# A minibinder for a fish protein kinase, one variant at a time

The starting design is a 69-residue, three-helix minibinder that sits against a non-specific serine/threonine protein kinase from Gouania willdenowi. The target sequence may represent just one domain.

Target: MNCYTVLELVGEDSFGCVHRGRNKHTSQVVALKFIKKRGLSQAELKELKKEINIMTGLKHHNIVQLYDSFETQSEVVIVTEIVKEQLFHILEQNKSLPETLVQNIACQLVSALYYLHSNHIIHCDLKLQNILLGKGGVVKLCDFG

Starting design: MSSDFLFIFEFLLKLSGGDDLSIDEFEEEAEEEEKELEKLADEGNEEAYKKKARKLFSKLLDKAKKKKQ

Backbone model:
Amino acid sequence: MNCYTVLELVGEDSFGCVHRGRNKHTSQVVALKFIKKRGLSQAELKELKKEINIMTGLKHHNIVQLYDSFETQSEVVIVTEIVKEQLFHILEQNKSLPETLVQNIACQLVSALYYLHSNHIIHCDLKLQNILLGKGGVVKLCDFG
Amino acid sequence: MSSDFLFIFEFLLKLSGGDDLSIDEFEEEAEEEEKELEKLADEGNEEAYKKKARKLFSKLLDKAKKKKQ
């Protein structure tokens, strides 16, 4: 953790927590996800590390960027680009979106899907909370696999 | 069986105001079309992939909306 400053908690579940963080060298704001090893079997830990390796190799405008990962004695830490808003929360505040906006979102999701499929990442177990809206209307997928 | 395409179809349907519409009847078509999309991705044919996927989403969304009416 000597490369990152840990800031406020932004999310929490039974497997760990997510904090806002800052890269000490670049001042870049990031998401820090802490996953406790104690809740994982040896097989689950191995699979988690495999997924992190796959995600580290992915770079696409419509996919949340994994910047870094590291391991402490008790936790696996994943460092990603921070994206403020889940797209379905916007939908909850409105009954529907204009057709042109839906078409734009669809185009971005198709672009992400092509990229994933061309990298042989299929059956991603996508969830509504994993479709995010970033700055400038950029749609981003996260936490797949 | 988790279809990435079927999930995105359902999500787009919700965004366009069809969140009370069932997608069960489109499941088989979506899964078959996704296999073809995967082949296009394996071939590196990005243009054909995007064109096919966008056309399929539009087709399925239109079918779902007509059924509600």
């Amino acid at each position: 953790m000597n490369c990152y400053t840990v800031l406020e908690l932004v999310g929490e579940d039974s497997f760990g927590c997510v904090h806002r963080g800052r890269n000490k060298h670049t001042s870049q704001v990031v998401a820090l996800k802490f996953i406790k090893k104690r809740g994982l079997s040896q097989a689950e830990l191995k699979e988690l590390k495999k997924e992190i390796n796959i995600m580290t190799g992915l770079k696409h405008h419509n996919i949340v960027q994994l910047y870094d990962s590291f391991e402490t004695q008790s936790e696996v830490v994943i460092v990603t680009e921070i994206v403020k808003e889940q797209l379905f929360h916007i939908l909850e505040q409105n009954k529907s979106l204009p057709e042109t906006l839906v078409q734009n979102i669809a185009c971005q999701l198709v672009s992400a899907l092509y990229y994933l499929h061309s990298n042989h990442i299929i059956h991603c177990d996508l969830k509504l909370q994993n479709i995010l809206l970033g700055k400038g209307g950029v749609v981003k997928l996260c936490d797949f696999g | 069986m988790s279809s990435d395409f079927l999930f995105i179809f359902e999500f787009l349907l919700k965004l366009s105001g069809g969140d009370d519409l069932s997608i069960d009847e489109f499941e088989e078509e979506a899964e078959e079309e996704e296999k073809e999309l995967e082949k296009l991705a394996d071939e590196g044919n990005e243009e054909a992939y995007k064109k096919k996927a966008r056309k399929l989403f539009s087709k399925l969304l239109d079918k779902a909306k007509k059924k509600k009416q």

Binder helix 1 lays F7, I8, F11, L12 and L15 on a largely hydrophobic surface running from target L126 and I131 to L91 and V102, while D4 hydrogen-bonds near target H123. Helix 3 follows the target helix bearing C107, V110 and Y114, and helix 2 touches its far end through A41.

Every structure here, and every gain, loss or lack of change in binding, comes from computation rather than measurement. Each variant is built on and compared with the working design, the best so far.

## 1. A41H/K50N/F57Y

Binder A41 rests against target Y114, H117 and S118, K50 against V110 and S111, and F57 against V110. With these substitutions, predicted binding is weaker.

H41 hydrogen-bonds to S118 and Y57 stays on V110, but N50 hardly reaches the target. Hydrogen bonds from binder S2, D4 and Y49 also disappear, perhaps because the larger residue at 41 nudges the helices apart.

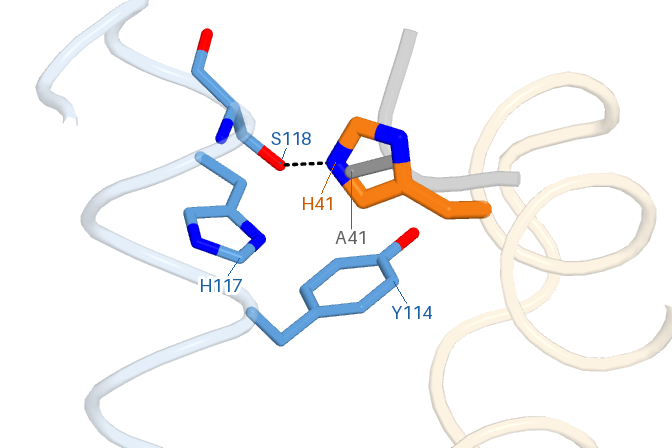
A41H beside target Y114, H117 and S118, with the old side chain gray, the new one orange and target residues blue. Here and below, any dashes link polar atoms that lie close in one sampled model; the text follows the consensus of the predictions, so the two can differ.

## 2. L15M/E38K

L15 nestles among target L91, L97, V102 and I105, while E38 only grazes H117 and I122. The pair is predicted to be neutral and is not kept.

M15 preserves leucine's contacts and the backbone hydrogen bond to L97, suggesting that a flexible aliphatic chain fits too. K38 packs against H117, while binder E34 gains a hydrogen bond to that histidine and D4 loses one.

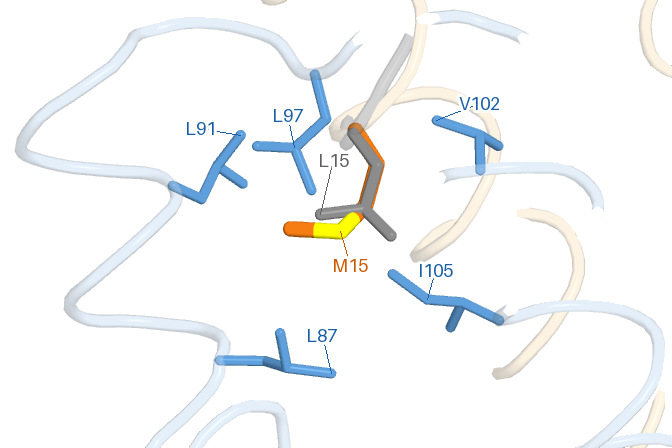
L15M among target L87, L91, L97, V102 and I105.

## 3. E46S/Y49A

E46 leans on target Y114. Y49 covers V110, L113 and Y114 and hydrogen-bonds to H117. Predicted binding is far weaker.

The variant has no reliable docked position, so its contacts cannot be read. Removing the tyrosine ring is the likelier cause, since alanine would leave a broad hydrophobic patch uncovered.

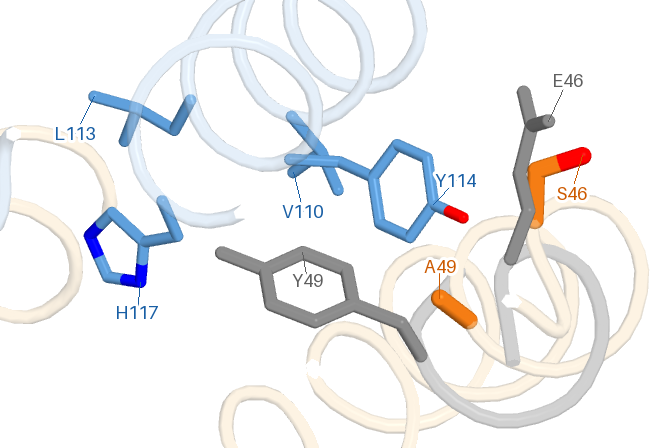
Y49A and E46S with target V110, L113, Y114 and H117.

## 4. S16T/K50W

S16 brushes target S96 and V102, and K50 lies over V110 and S111. Predicted binding is essentially unchanged, so the starting design stays.

T16 packs on V102 and W50 extends to C107. However, binder R54 loses C107 and D4 loses its hydrogen bond to H117, so the added bulk may merely trade one contact for another.

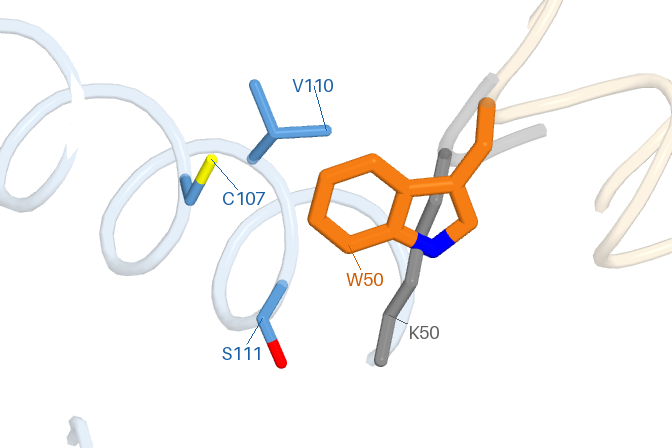
K50W over target C107, V110 and S111.

## 5. D4M/E34Q

D4 touches target L113 and hydrogen-bonds to H117 and the backbone of H123 and C124. E34 skims H117. These substitutions are predicted to be neutral and are set aside.

M4 exchanges the hydrogen bonds for packing against L116, I121 and I122, while Q34 meets H117 and bonds to the I122 backbone. Together these may compensate for the lost aspartate.

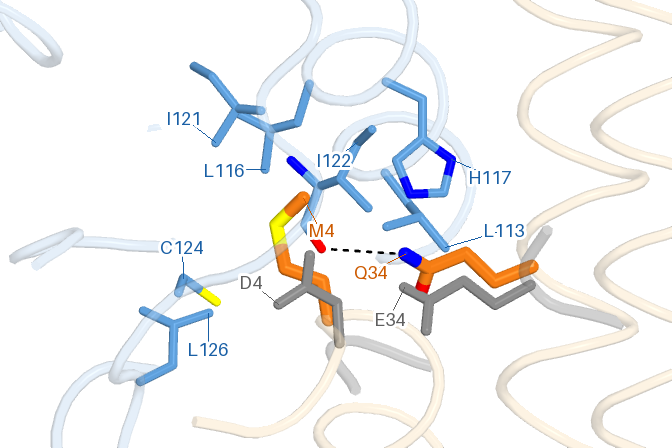
D4M and E34Q with target L113, L116, H117, I121, I122, C124 and L126.

## 6. E46S/K50V

E46 contacts target Y114, and K50 spans V110 and S111. The combination is predicted to be deleterious.

S46 still touches Y114, but V50 no longer reaches S111. Shorter side chains probably cover this target helix less well. The complex still forms in the model with E46S, which points to Y49A as the main problem in variant 3.

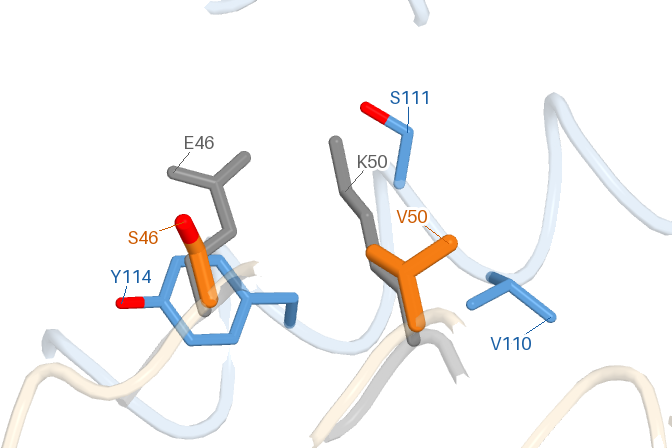
K50V and E46S against target V110, S111 and Y114.

## 7. F7Q/F11I

F7 lies on target L126, K127, L128 and I131, and F11 reaches L87, L109, L128 and I131. Predicted binding is stronger, and this variant becomes the working design.

Q7 packs against D125 and L126 and hydrogen-bonds to the L126 backbone. I11 takes over the patch that F7 covered, and binder L15 now reaches L87. Plausibly, the smaller pair lets helix 1 settle better while satisfying an exposed backbone group, though the shares cannot be separated.

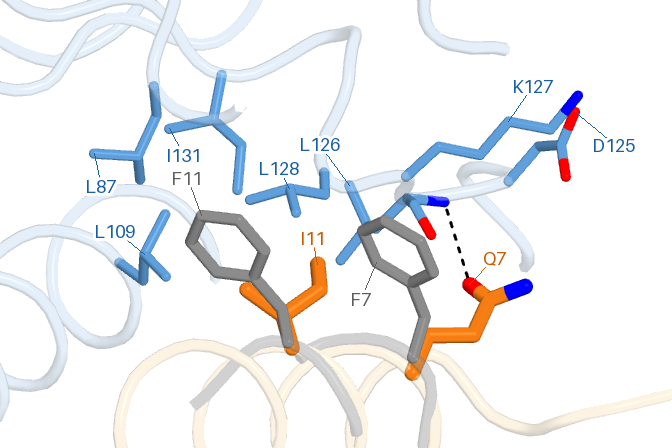
F11I and F7Q with target L87, L109, D125, L126, K127, L128 and I131.

## 8. D42K/N45D

D42 lightly touches target H117 and H120, as N45 does Y114. The predicted effect is neutral, and neither substitution is carried forward.

K42 finds no lasting partner and D45 remains marginal. Charge seems to matter little at this edge of the interface.

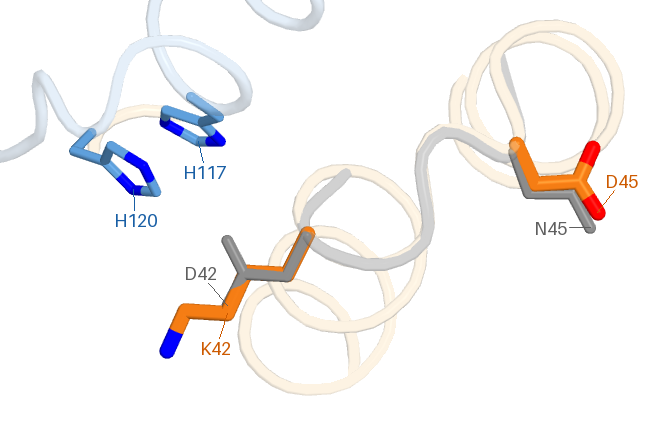
N45D and D42K, shown with target H117 and H120.

## 9. E31D/L56A/K65R

Neither E31 nor L56 contacts the target consistently, and K65 just brushes E99. This set is predicted to be strongly deleterious.

R65 forms a salt bridge with E99, and binder F57 and L61 gain contacts, while D4 loses hold of H123. These changes hardly explain so large a drop. L56A may hollow out the binder's own core, but that is conjecture.

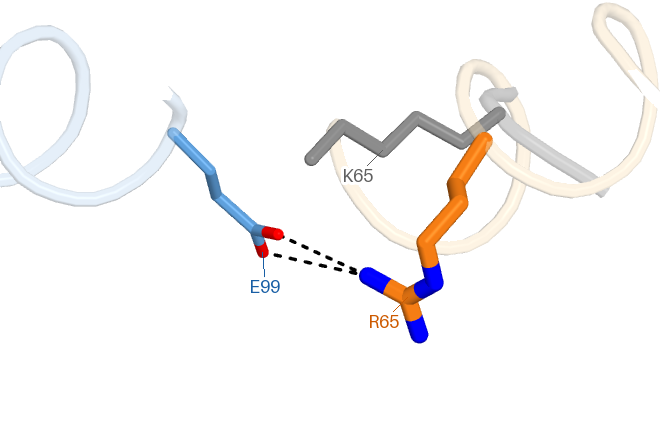
K65R and target E99, with the old binder laid onto the new pose.

## 10. Q7Y/L15F

Q7 hydrogen-bonds to the backbone of target L126, and L15 fills the pocket formed by L87, L91, L97, V102 and I105. Predicted binding becomes much weaker.

Y7 loses that bond and makes only glancing contact. F15 shifts from V102 and I105 toward L128, and binder I11 lets go of L126 and K127. The rings probably keep helix 1 from seating closely.

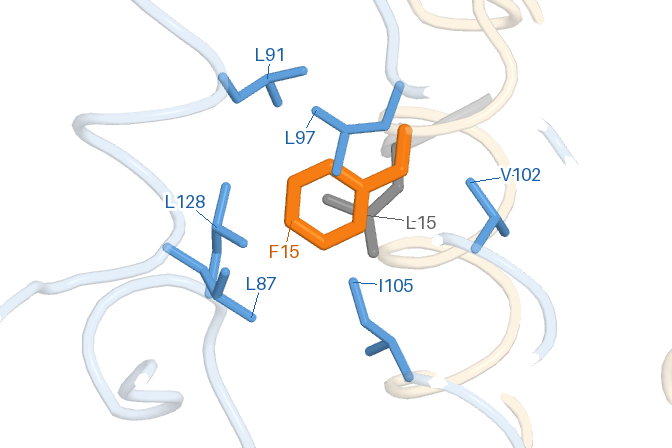
L15F among target L87, L91, L97, V102, I105 and L128.

## 11. I11W/L15M/D42H

I11 covers target L126, K127, L128 and I131, L15 occupies its pocket by L97, and D42 grazes H117 and H120. Together the substitutions are predicted to be deleterious.

W11 and M15 keep the same partners and H42 adds packing on H120, so the contacts offer no explanation. Since L15M was tolerated in variant 2, the bulk of tryptophan is a reasonable suspect.

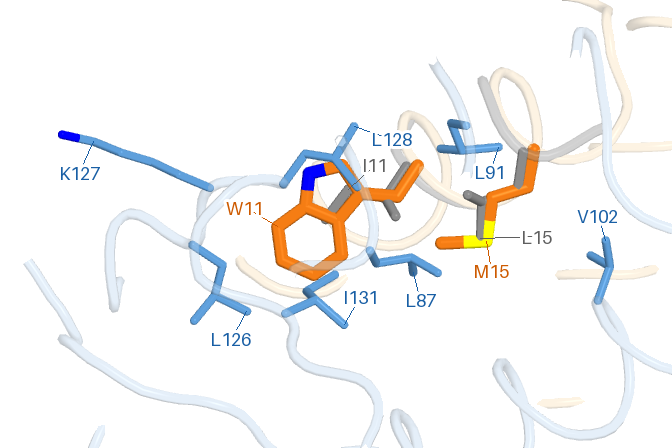
L15M and I11W with target L87, L91, V102, L126, K127, L128 and I131.

## 12. D4E/L15F

D4 hydrogen-bonds to target H117, H123 and C124, while L15 sits between L87, L91, L97, V102 and I105. Here predicted binding is weaker.

E4 keeps the charge but loses those hydrogen bonds, presumably because it is too long. F15 retains the pocket and adds L128, yet binder I11 slips off L126, as in variant 10, and Q7 leaves D125. A ring at 15 may displace the rest of the helix.

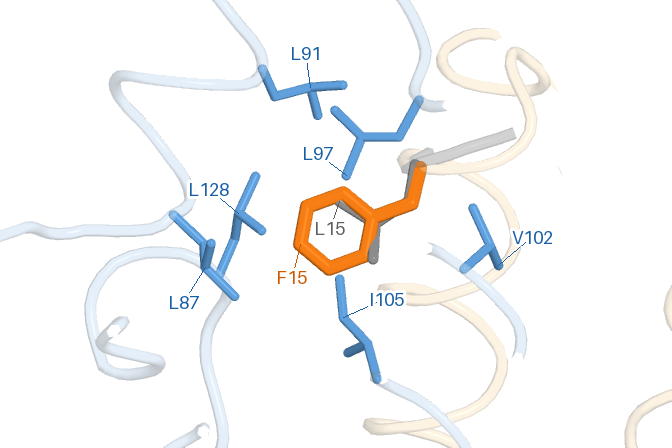
L15F in the pocket of target L87, L91, L97, V102, I105 and L128.

## 13. K35E/R54M/K65R

K35 has no regular target partner, R54 touches C107, and K65 barely reaches E99. The set is predicted to be beneficial, and all three substitutions enter the working design.

M54 spreads across A106, C107 and V110, a nonpolar patch that should suit methionine better than arginine. Binder F5 gains L113 and H117, and K50 hydrogen-bonds to S111. E35 and R65 make no stable contact, so R54M is the likeliest contributor, although it is not tested alone.

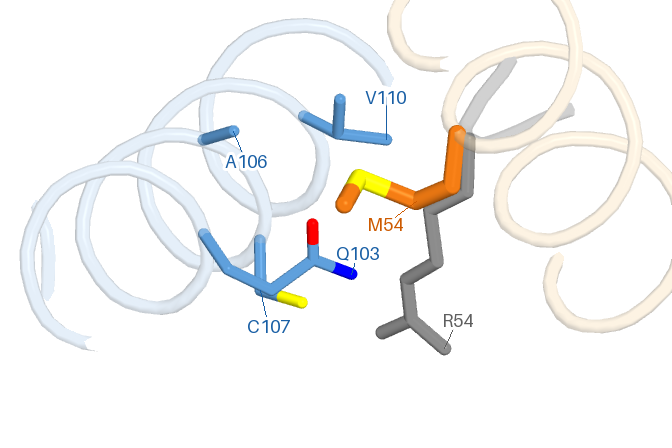
R54M beside target Q103, A106, C107 and V110.

## 14. D42N/N45S/E46I

D42 skims target H120, N45 skims Y114, and E46 packs against Y114. Predicted binding is weaker with this trio.

I46 still meets Y114, and N42 and S45 remain peripheral, so the contacts leave the loss unexplained. The local shape of the turn into helix 3 may be affected.

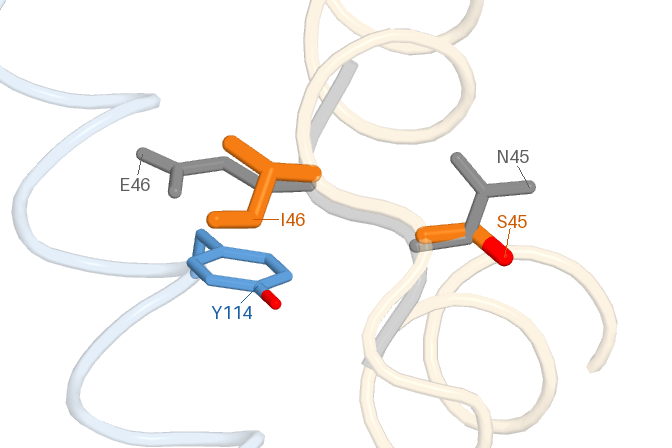
E46I and N45S next to target Y114.

## 15. Q7F/I11F/M54K

Q7 bonds to the target L126 backbone, I11 covers the patch from L126 to I131, and M54 lies on A106, C107 and V110. The predicted effect is strongly deleterious.

The phenylalanines resume their starting contacts, Q7's hydrogen bond goes, and binder L15 loses L87. K54 touches only C107, as arginine did. This largely undoes the interface changes of variants 7 and 13, supporting the idea that they underlie the predicted gains.

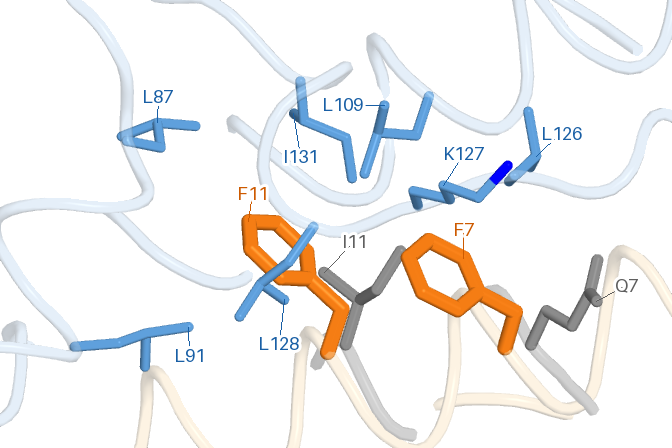
I11F and Q7F with target L87, L91, L109, L126, K127, L128 and I131.

## 16. Q7L/L12Q

Q7 meets target D125 and L126, hydrogen-bonding to the latter, and L12 rests on V102 and A106. This pair is predicted to be deleterious.

L7 keeps the packing but cannot make the hydrogen bond. Q12 loses A106, and binder L15, K50 and M54 each shed some contact. Polarity now seems misplaced at both sites, with a hydrocarbon facing backbone and an amide facing hydrocarbon.

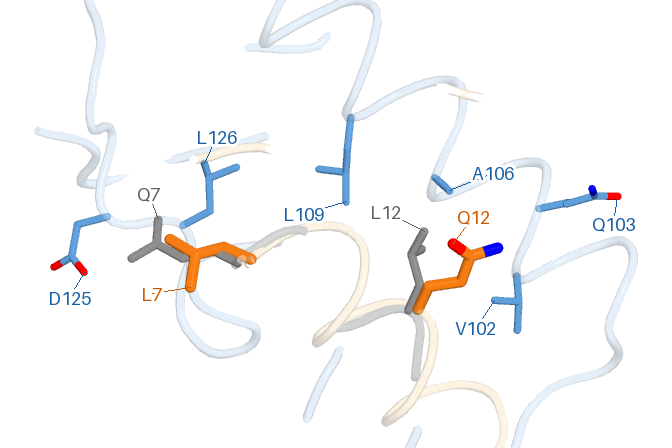
Q7L and L12Q with target V102, Q103, A106, L109, D125 and L126.

## 17. I8D/G44V/Y49I

I8 packs against target L109, L113 and L126, the G44 backbone hydrogen-bonds to Y114, and Y49 spans V110 to H117. Predicted binding is far weaker.

No dependable pose emerges. Any of the substitutions could be responsible: D8 would bury a charge among leucines, V44 could strain the loop, and I49 lacks tyrosine's ring and hydroxyl.

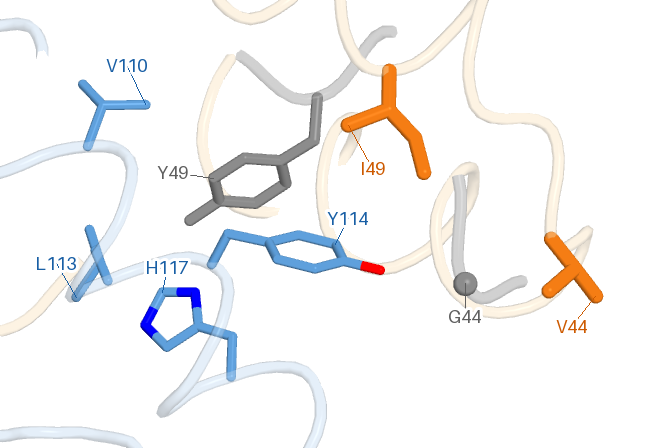
Y49I and G44V with target V110, L113, Y114 and H117, the variant laid onto the earlier design's pose.

## 18. D4I/G17F/K50Y

D4 hydrogen-bonds to target H117, H123 and C124, G17 passes close to K95 and S96, and K50 touches V110 and hydrogen-bonds to S111. The variant is predicted to be deleterious and is dropped.

I4 finds the same hydrophobic partners as M4 did, F17 gains nothing, and Y50 trades S111 for C107. Binder Q7 and E34 pick up hydrogen bonds, but those from positions 4, 44 and 50 are lost. Given the neutral predictions for variants 4 and 5, no single substitution can be blamed.

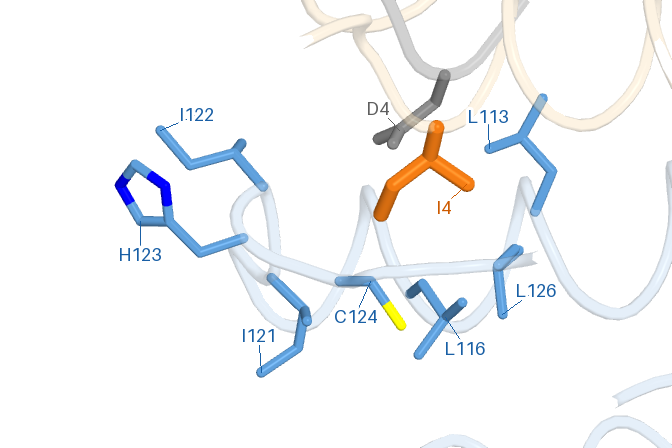
D4I with target L113, L116, I121, I122, H123, C124 and L126.

## The resulting design

The best design is variant 13, which carries F7Q/F11I/K35E/R54M/K65R relative to the start. Its predicted binding is much stronger than the starting design's, and its interface is modelled with confidence.

Final design: MSSDFLQIFEILLKLSGGDDLSIDEFEEEAEEEEEELEKLADEGNEEAYKKKAMKLFSKLLDKARKKKQ

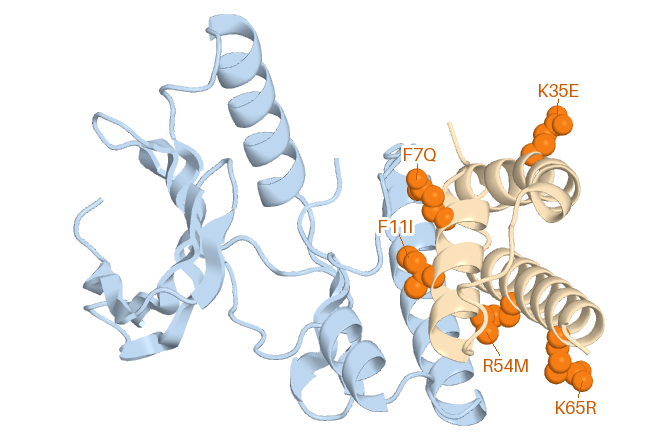
The whole final complex, with the target pale blue, the binder pale orange and side chains that differ from the start as orange spheres.

## What this target wants

Along binder helix 1, the predictions favor medium-sized aliphatic side chains: I8 against target L109 and L113, I11 by L128 and I131, L12 on V102 and A106, and leucine or methionine at 15 in the pocket by L97. Toward the target loop from H123 to L126, they favor polar residues able to bond with backbone, namely Q7 and D4, although methionine at 4 is tolerated alongside Q34.

On helix 3, they favor Y49 bridging target V110, L113, Y114 and H117, and a nonpolar M54 over A106 and C107, with A53 and F57 flanking V110. Position 50 seems to need enough reach to meet S111, and E46 and the G44 backbone hold Y114.

The predictions argue against aromatic rings at 7, 11 and 15, polar residues at 8 or 12, a positive charge at 54, and replacing Y49 with a smaller residue. Most of these lessons rest on combined substitutions, and throughout the run, added contacts alone are a poor guide to predicted binding.